# Mutating a nanobody against a DUF503 domain-containing protein

The starting design is a nanobody (VHH) that sits across a strand and a neighbouring helix of its target, a DUF503 domain-containing protein from Pseudomonadota. The structures here are computed models, so read every effect on binding as a prediction rather than a measurement.

Target sequence: MPFSRIDNLPEGTLDADVWVAVVSLHLPEAQSLKGRRALVHPIVERAAKAGFAAADLSKGDRWQRAELAFAAVGRPGSGLKDRLSLFVDDLSRDPRLALLDVALEER

Starting nanobody: QVQLQESGGGLVQAGGSLRLSCAASGNISLDMTMGWYRQAPGKEREFVAGIRYGNTKYADSVKGRFTISRDNAKNTVYLQMNSLKPEDTAVYYCAAIDIAEFRTYWGQGTQVTVSS

Computed backbone of the complex, before any changes:
Amino acid sequence: MPFSRIDNLPEGTLDADVWVAVVSLHLPEAQSLKGRRALVHPIVERAAKAGFAAADLSKGDRWQRAELAFAAVGRPGSGLKDRLSLFVDDLSRDPRLALLDVALEER
Amino acid sequence: QVQLQESGGGLVQAGGSLRLSCAASGNISLDMTMGWYRQAPGKEREFVAGIRYGNTKYADSVKGRFTISRDNAKNTVYLQMNSLKPEDTAVYYCAAIDIAEFRTYWGQGTQVTVSS
């Protein structure tokens, strides 16, 4: 059996859950690309503080739209999906934002 | 599974009104965000209105003219559209967003046509 750096252990003992949530937002108060960045930057900082990696996937000329990805890794059964959904739920309550779509991508 | 069925679309003259309905069935949850989206020919689907726990949000283009409401007993969401303009012509889609499961459910759409 070919050796890999981690794969020699029993199945499930080294498994990690990796969750990537993609969230589409409407930003009615954004009036420029700078205005969008000013709304998105605090969201990215909140994600980092909550223990998530975040990426701004937004297209350049649609300043009232944001496409954000949030990623987390953890043990199976550690409640990672729930923690991520609570973060998105808290984000959805911001009156400056409207949630357009949510999707989960397993990696 | 959640199934959404839109109704109430049709042809109306500018300045007129329509009320869209979206009946939800299946494993629907009260904490889901319900919303209306629209797509005109050759354009991307755009947000119109959303509701969760009685809190509403609207696109700037429809504020003051459209009202979203929800009847939890009937699992139905409504879009009251007043002062309709030709620019409102589109297929209107109902959606349910399940944040806990990271899933969005879509209806089949209902056509709204506003003639001048």

Numbering runs sequentially along each chain, without an antibody scheme.

The binder's CDR3 loop lays I97, I99 and F102 on a largely nonpolar target surface that includes L84 and V88 of the helix and L99, V102 and L104 of the strand. Binder Y37, K57 and T104 hydrogen-bond to the target backbone, while binder E44, R52 and E101 form salt bridges with target R62, D89 and K81, respectively.

Each variant is made from, and compared with, the best design so far, called the parent sequence.

## R103→D

Binder R103, in CDR3, only grazes target V102. With aspartate in its place, the variant ranks lower and is set aside.

The model cannot place this variant reliably, so contacts offer no explanation. One possibility is that a negative charge is unwelcome near target D101.

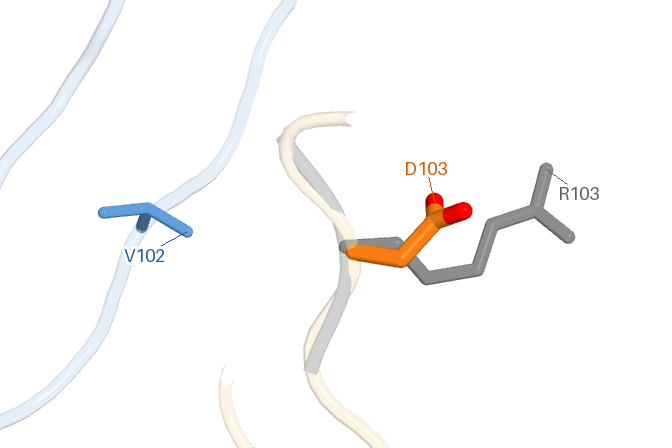
Binder R103→D beside target V102, with the old side chain in gray, the new one in orange and the target in blue. Throughout, dashed lines are the polar contacts of just the one model drawn; only those that persist from model to model count as bonds in the text.

## T104→S

In CDR3, binder T104 hydrogen-bonds to target D101 and to the backbone of target V102. Serine keeps the hydroxyl and drops a methyl group. The modelled interface improves, and this variant becomes the parent sequence.

S104 makes the same hydrogen bonds. Elsewhere, binder Y37 moves its backbone bond from target L100 to L99, and binder E44 gains a salt bridge with target R65, although binder F47 and R52 lose contact with target L100 and S92, respectively. Removing the methyl may let the nanobody settle differently along the strand.

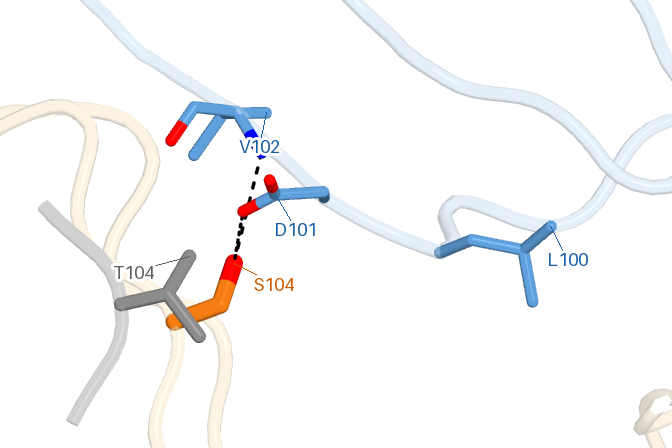
Binder T104→S with target L100, D101 and V102.

## I99→Q

Binder I99 rests against target S85, V88, D89 and L99, between helix and strand. Changing it to glutamine is predicted to be strongly deleterious, so isoleucine stays.

No dependable pose emerges. A likely reason is that burying an amide against target V88 and L99 strips it of water without supplying enough hydrogen-bond partners.

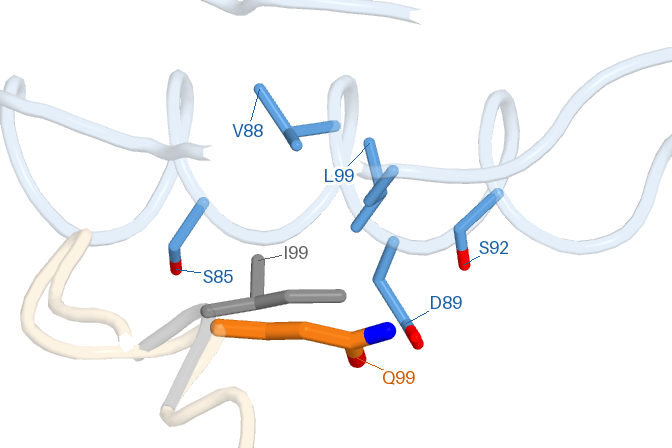
Binder I99→Q, overlaid on the parent's pose, with target S85, V88, D89, S92 and L99.

## I99→W and F102→L

This pair enlarges binder I99, between helix and strand, and shrinks binder F102, which contacts target A21, K81, L84, S85 and V102 through L104. The variant ranks far lower, and neither mutation is kept.

Its placement on the target is uncertain. Tryptophan may be too bulky and leucine may leave a gap, but their effects cannot be separated here.

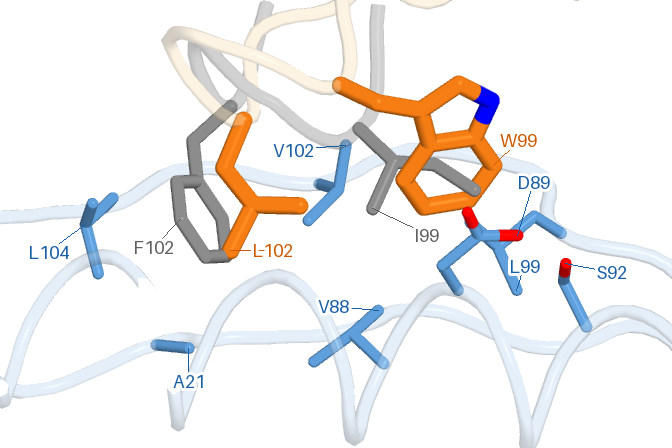
Binder I99→W and F102→L among target A21, V88, D89, S92, L99, V102 and L104.

## K57→S and I97→V

Binder K57, in CDR2, hydrogen-bonds to the backbone of target S92, D94 and L97, while binder I97 lies against target L99 and V102. With both shortened, the nanobody is expected to be a much weaker binder, and the parent sequence stands.

S57 loses those bonds and merely brushes target H26, P28 and A98. V97 keeps target V102 but loses L99, and the salt bridge from binder E44 to target R65 also goes. Lost reach at either position could account for the drop.

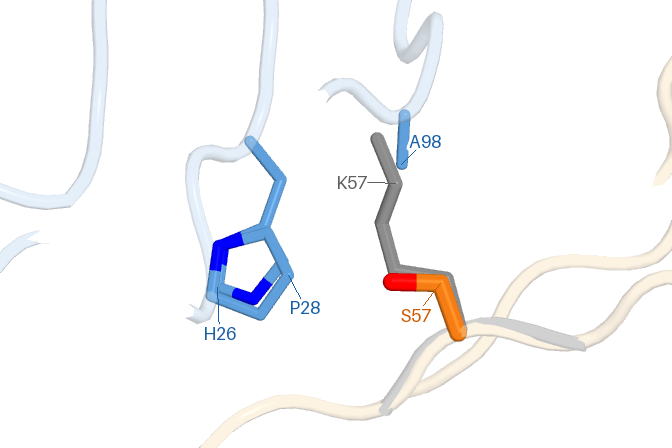
Binder K57→S near target H26, P28 and A98, with the parent superimposed on the new pose.

## S104→A

Alanine removes the hydroxyl of binder S104, the residue that hydrogen-bonds to target D101 and the V102 backbone. The modelled interface deteriorates sharply, so serine is retained.

There is no trustworthy pose to inspect. Still, threonine and serine both make these bonds, which suggests that the hydroxyl helps fix CDR3 against the strand.

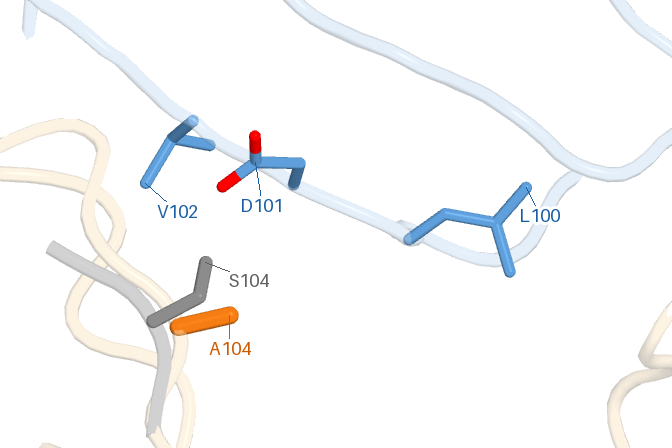
Binder S104→A, overlaid on the parent's pose, with target L100, D101 and V102.

## I28→L and F102→L

Binder I28, in CDR1, has no lasting contact with the target, whereas binder F102 spans target A21, the helix and the strand. Making both leucine is predicted to be deleterious, and the pair is dropped.

L28 also stays clear of the target. Binder L102 picks up target V88 and a backbone-to-backbone hydrogen bond with target L104, but gives up A21, K81 and A103. The missing ring is the likelier cause, though this variant does not isolate it.

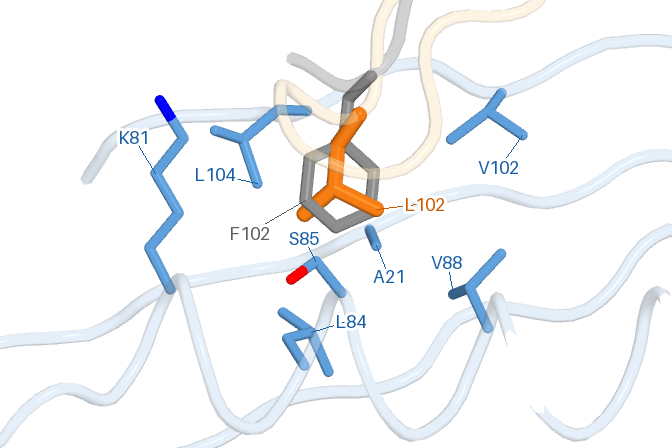
Binder F102→L with target A21, K81, L84, S85, V88, V102 and L104.

## Y53→E and K57→R

Both mutations fall in CDR2. Binder Y53 makes no steady contact, and binder K57 bonds to the backbone of target S92, D94 and L97. The variant ranks higher, and both mutations pass into the parent sequence.

R57 hydrogen-bonds to the backbone of target S92, P95 and L97 and also leans on P95. Arginine's broad, flat group of hydrogen-bond donors plausibly suits the carbonyls exposed where the helix ends in a loop. E53 finds no steady partner, but it may still contribute through its charge.

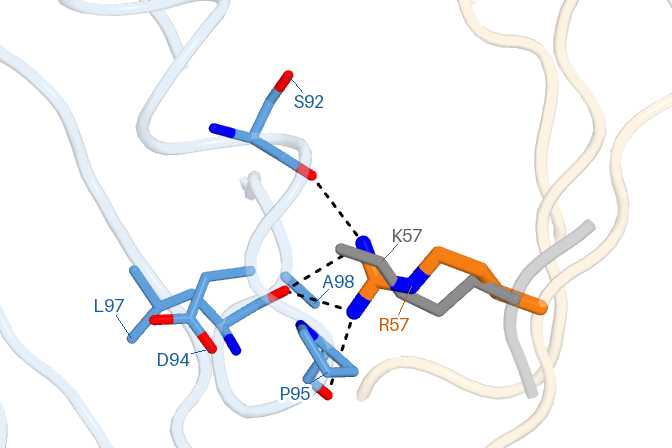
Binder K57→R with target S92, D94, P95, L97 and A98.

## R52→Q

Binder R52, in CDR2, forms a salt bridge with target D89 but also lies near the positive target R93. Substituting neutral glutamine is expected to give a weaker binder, so arginine remains.

Q52 hydrogen-bonds to target D89 and S92, and binder E53 gains a salt bridge with target R93. Apparently these gains, and the relief from like charges, do not repay the lost ion pair with D89.

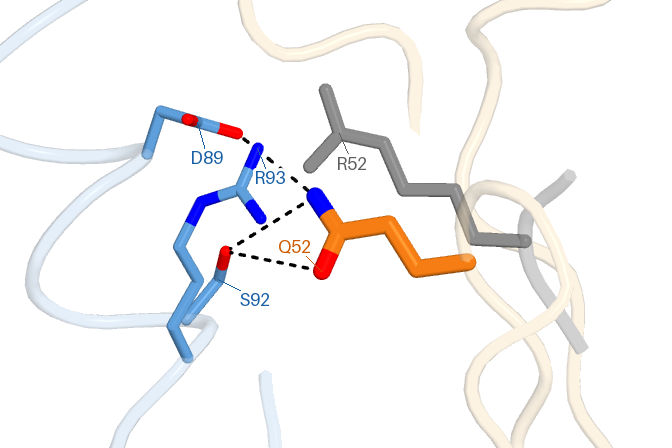
Binder R52→Q facing target D89, S92 and R93.

## R52→H

Here the binder arginine that pairs with target D89 becomes histidine. This variant ranks far below the parent sequence and is discarded.

H52 holds no consistent contact with the target. Shorter and mostly uncharged at neutral pH, histidine probably can neither replace the salt bridge nor reach the partners that glutamine finds.

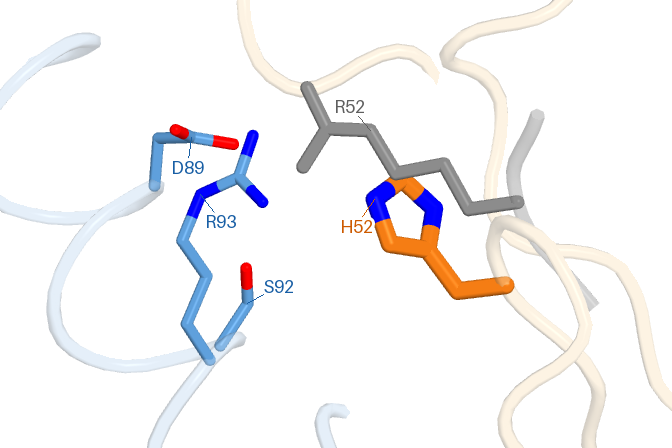
Binder R52→H with target D89, S92 and R93.

## R52→L

Leucine puts a nonpolar side chain where binder R52 meets target D89, near R93. The predicted effect is strongly deleterious, leaving the parent sequence unchanged.

L52 only skims target S92. Taken together, the substitutions suggest that this position needs a long polar side chain that reaches target D89, preferably with a positive charge.

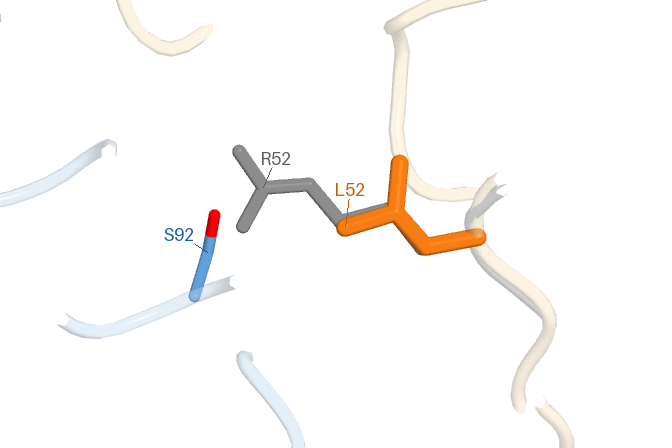
Binder R52→L near target S92, with the parent superimposed on the new pose.

## I97→F

Binder I97 sits on the target strand at L99, L100 and V102. With phenylalanine there, the modelled interface improves greatly, and the variant becomes the parent sequence.

F97 contacts target L99 and L100 but no longer V102. Further away, binder E44 and R45 add contacts with target R65, and binder R57 gains a hydrogen bond to the backbone of target D94. The ring may fill the space over the two leucines more fully and so seat the whole nanobody better. A side chain can touch fewer residues and still fit better.

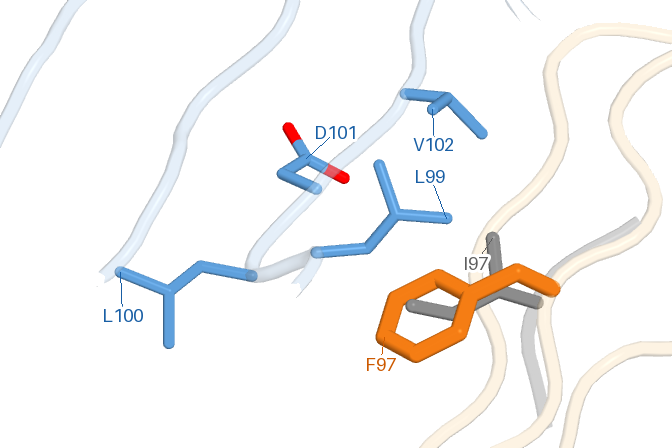
Binder I97→F over target L99, L100, D101 and V102.

## F102→L

Binder F102, now touching target A21, K81, L84, S85, A103 and L104, is changed to leucine on its own. The variant ranks lower and is not carried forward.

L102 contacts target S85, V88, V102 and L104 but misses A21, K81, L84 and A103. Binder I99 also loses touch with target S85. Being hydrophobic seems insufficient here: the ring's size and shape probably help it bridge helix and strand.

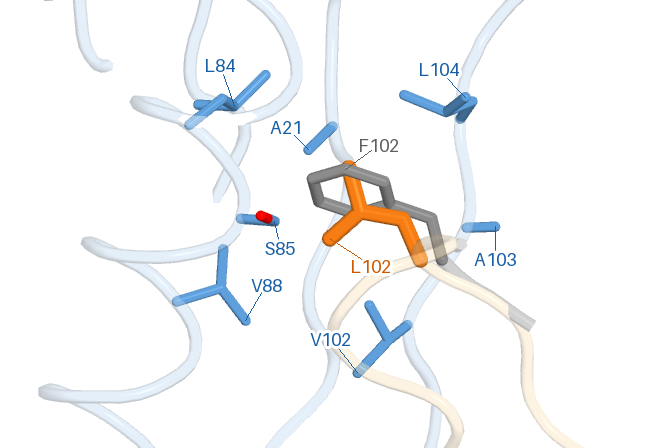
Binder F102→L with target A21, L84, S85, V88, V102, A103 and L104.

## F97→V

Valine replaces the ring of binder F97, which covers target L99 and L100. The result is expected to be a far weaker binder, so phenylalanine stays.

V97 touches target L99 and V102 but not L100, while binder Y37 loses its hold on target L99 and bonds to the L100 backbone instead. The order at position 97, phenylalanine over isoleucine and valine, suggests a preference for more nonpolar bulk.

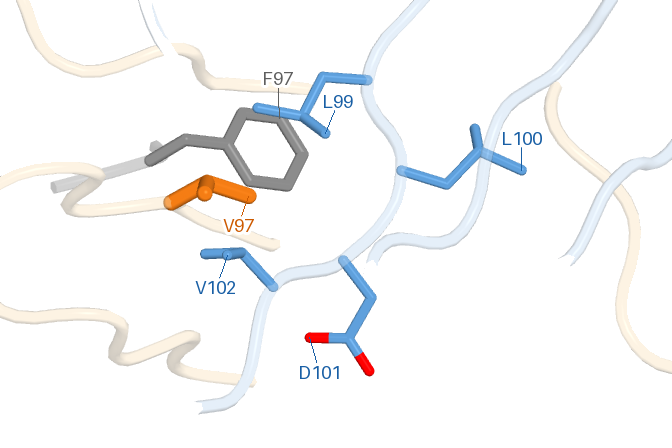
Binder F97→V over target L99, L100, D101 and V102.

## R103→M

Binder R103, in glancing contact with target V102, becomes the long but uncharged methionine. The mutation is predicted to be roughly neutral, and the parent sequence keeps arginine.

M103 touches target V102 just as lightly. The positive charge therefore looks dispensable, which implies that the earlier aspartate suffers from its own charge or shape.

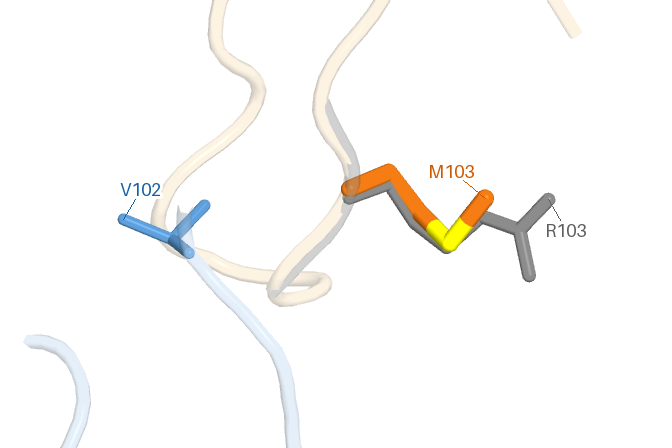
Binder R103→M beside target V102.

## F102→L and R103→E

Leucine replaces binder F102, which spans the target's helix and strand, and glutamate replaces binder R103 at the edge of target V102. The modelled interface deteriorates severely, and neither change is adopted.

L102 now lies against target H26, away from its usual site, and E103 has no stable contact. Because F102→L alone costs less in the same parent, glutamate appears to add to the damage. Repulsion from target D101 would fit both acidic substitutions, though the contacts do not show it.

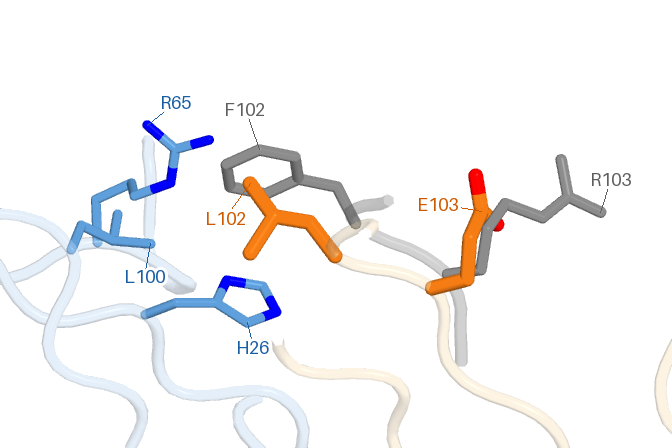
Binder F102→L and R103→E with target H26, R65 and L100, the parent superimposed on the new pose.

## The resulting design

The best design overall is the I97→F variant, which also carries Y53→E, K57→R and T104→S. It ranks far higher than the starting nanobody, and its interface is modelled with confidence.

Final nanobody: QVQLQESGGGLVQAGGSLRLSCAASGNISLDMTMGWYRQAPGKEREFVAGIREGNTRYADSVKGRFTISRDNAKNTVYLQMNSLKPEDTAVYYCAAFDIAEFRSYWGQGTQVTVSS

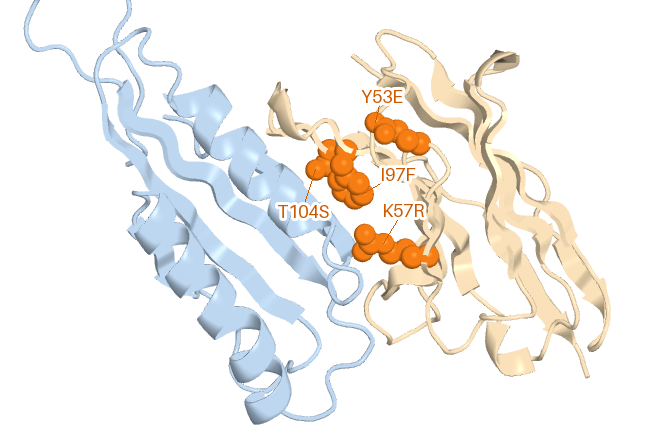
The whole final complex, with the target in pale blue, the binder in pale orange and the side chains that differ from the start as orange spheres.

## What this target wants from a binder

The predictions favor a nonpolar CDR3 core of well-matched shapes: binder F97 over target L99 and L100, binder I99 between helix and strand, and the ring of binder F102 reaching target A21 and L84. Smaller side chains at 97 or 102, or a polar one at 99, fare worse.

Around that core, they favor specific polar anchors. Binder position 104 needs a hydroxyl, preferably serine's, for target D101 and the V102 backbone. Position 52 does best with arginine opposite target D89. Position 57 appears to suit a long hydrogen-bond donor for the loop after the helix, although arginine's advantage is seen only alongside binder E53. The binder's framework residues Y37, E44, R45, F47 and W106 extend the modelled interface but are untested.

Binder position 103 accepts arginine or methionine. The predictions argue against acidic residues there, against histidine or leucine at 52, and against removing the hydroxyl at 104.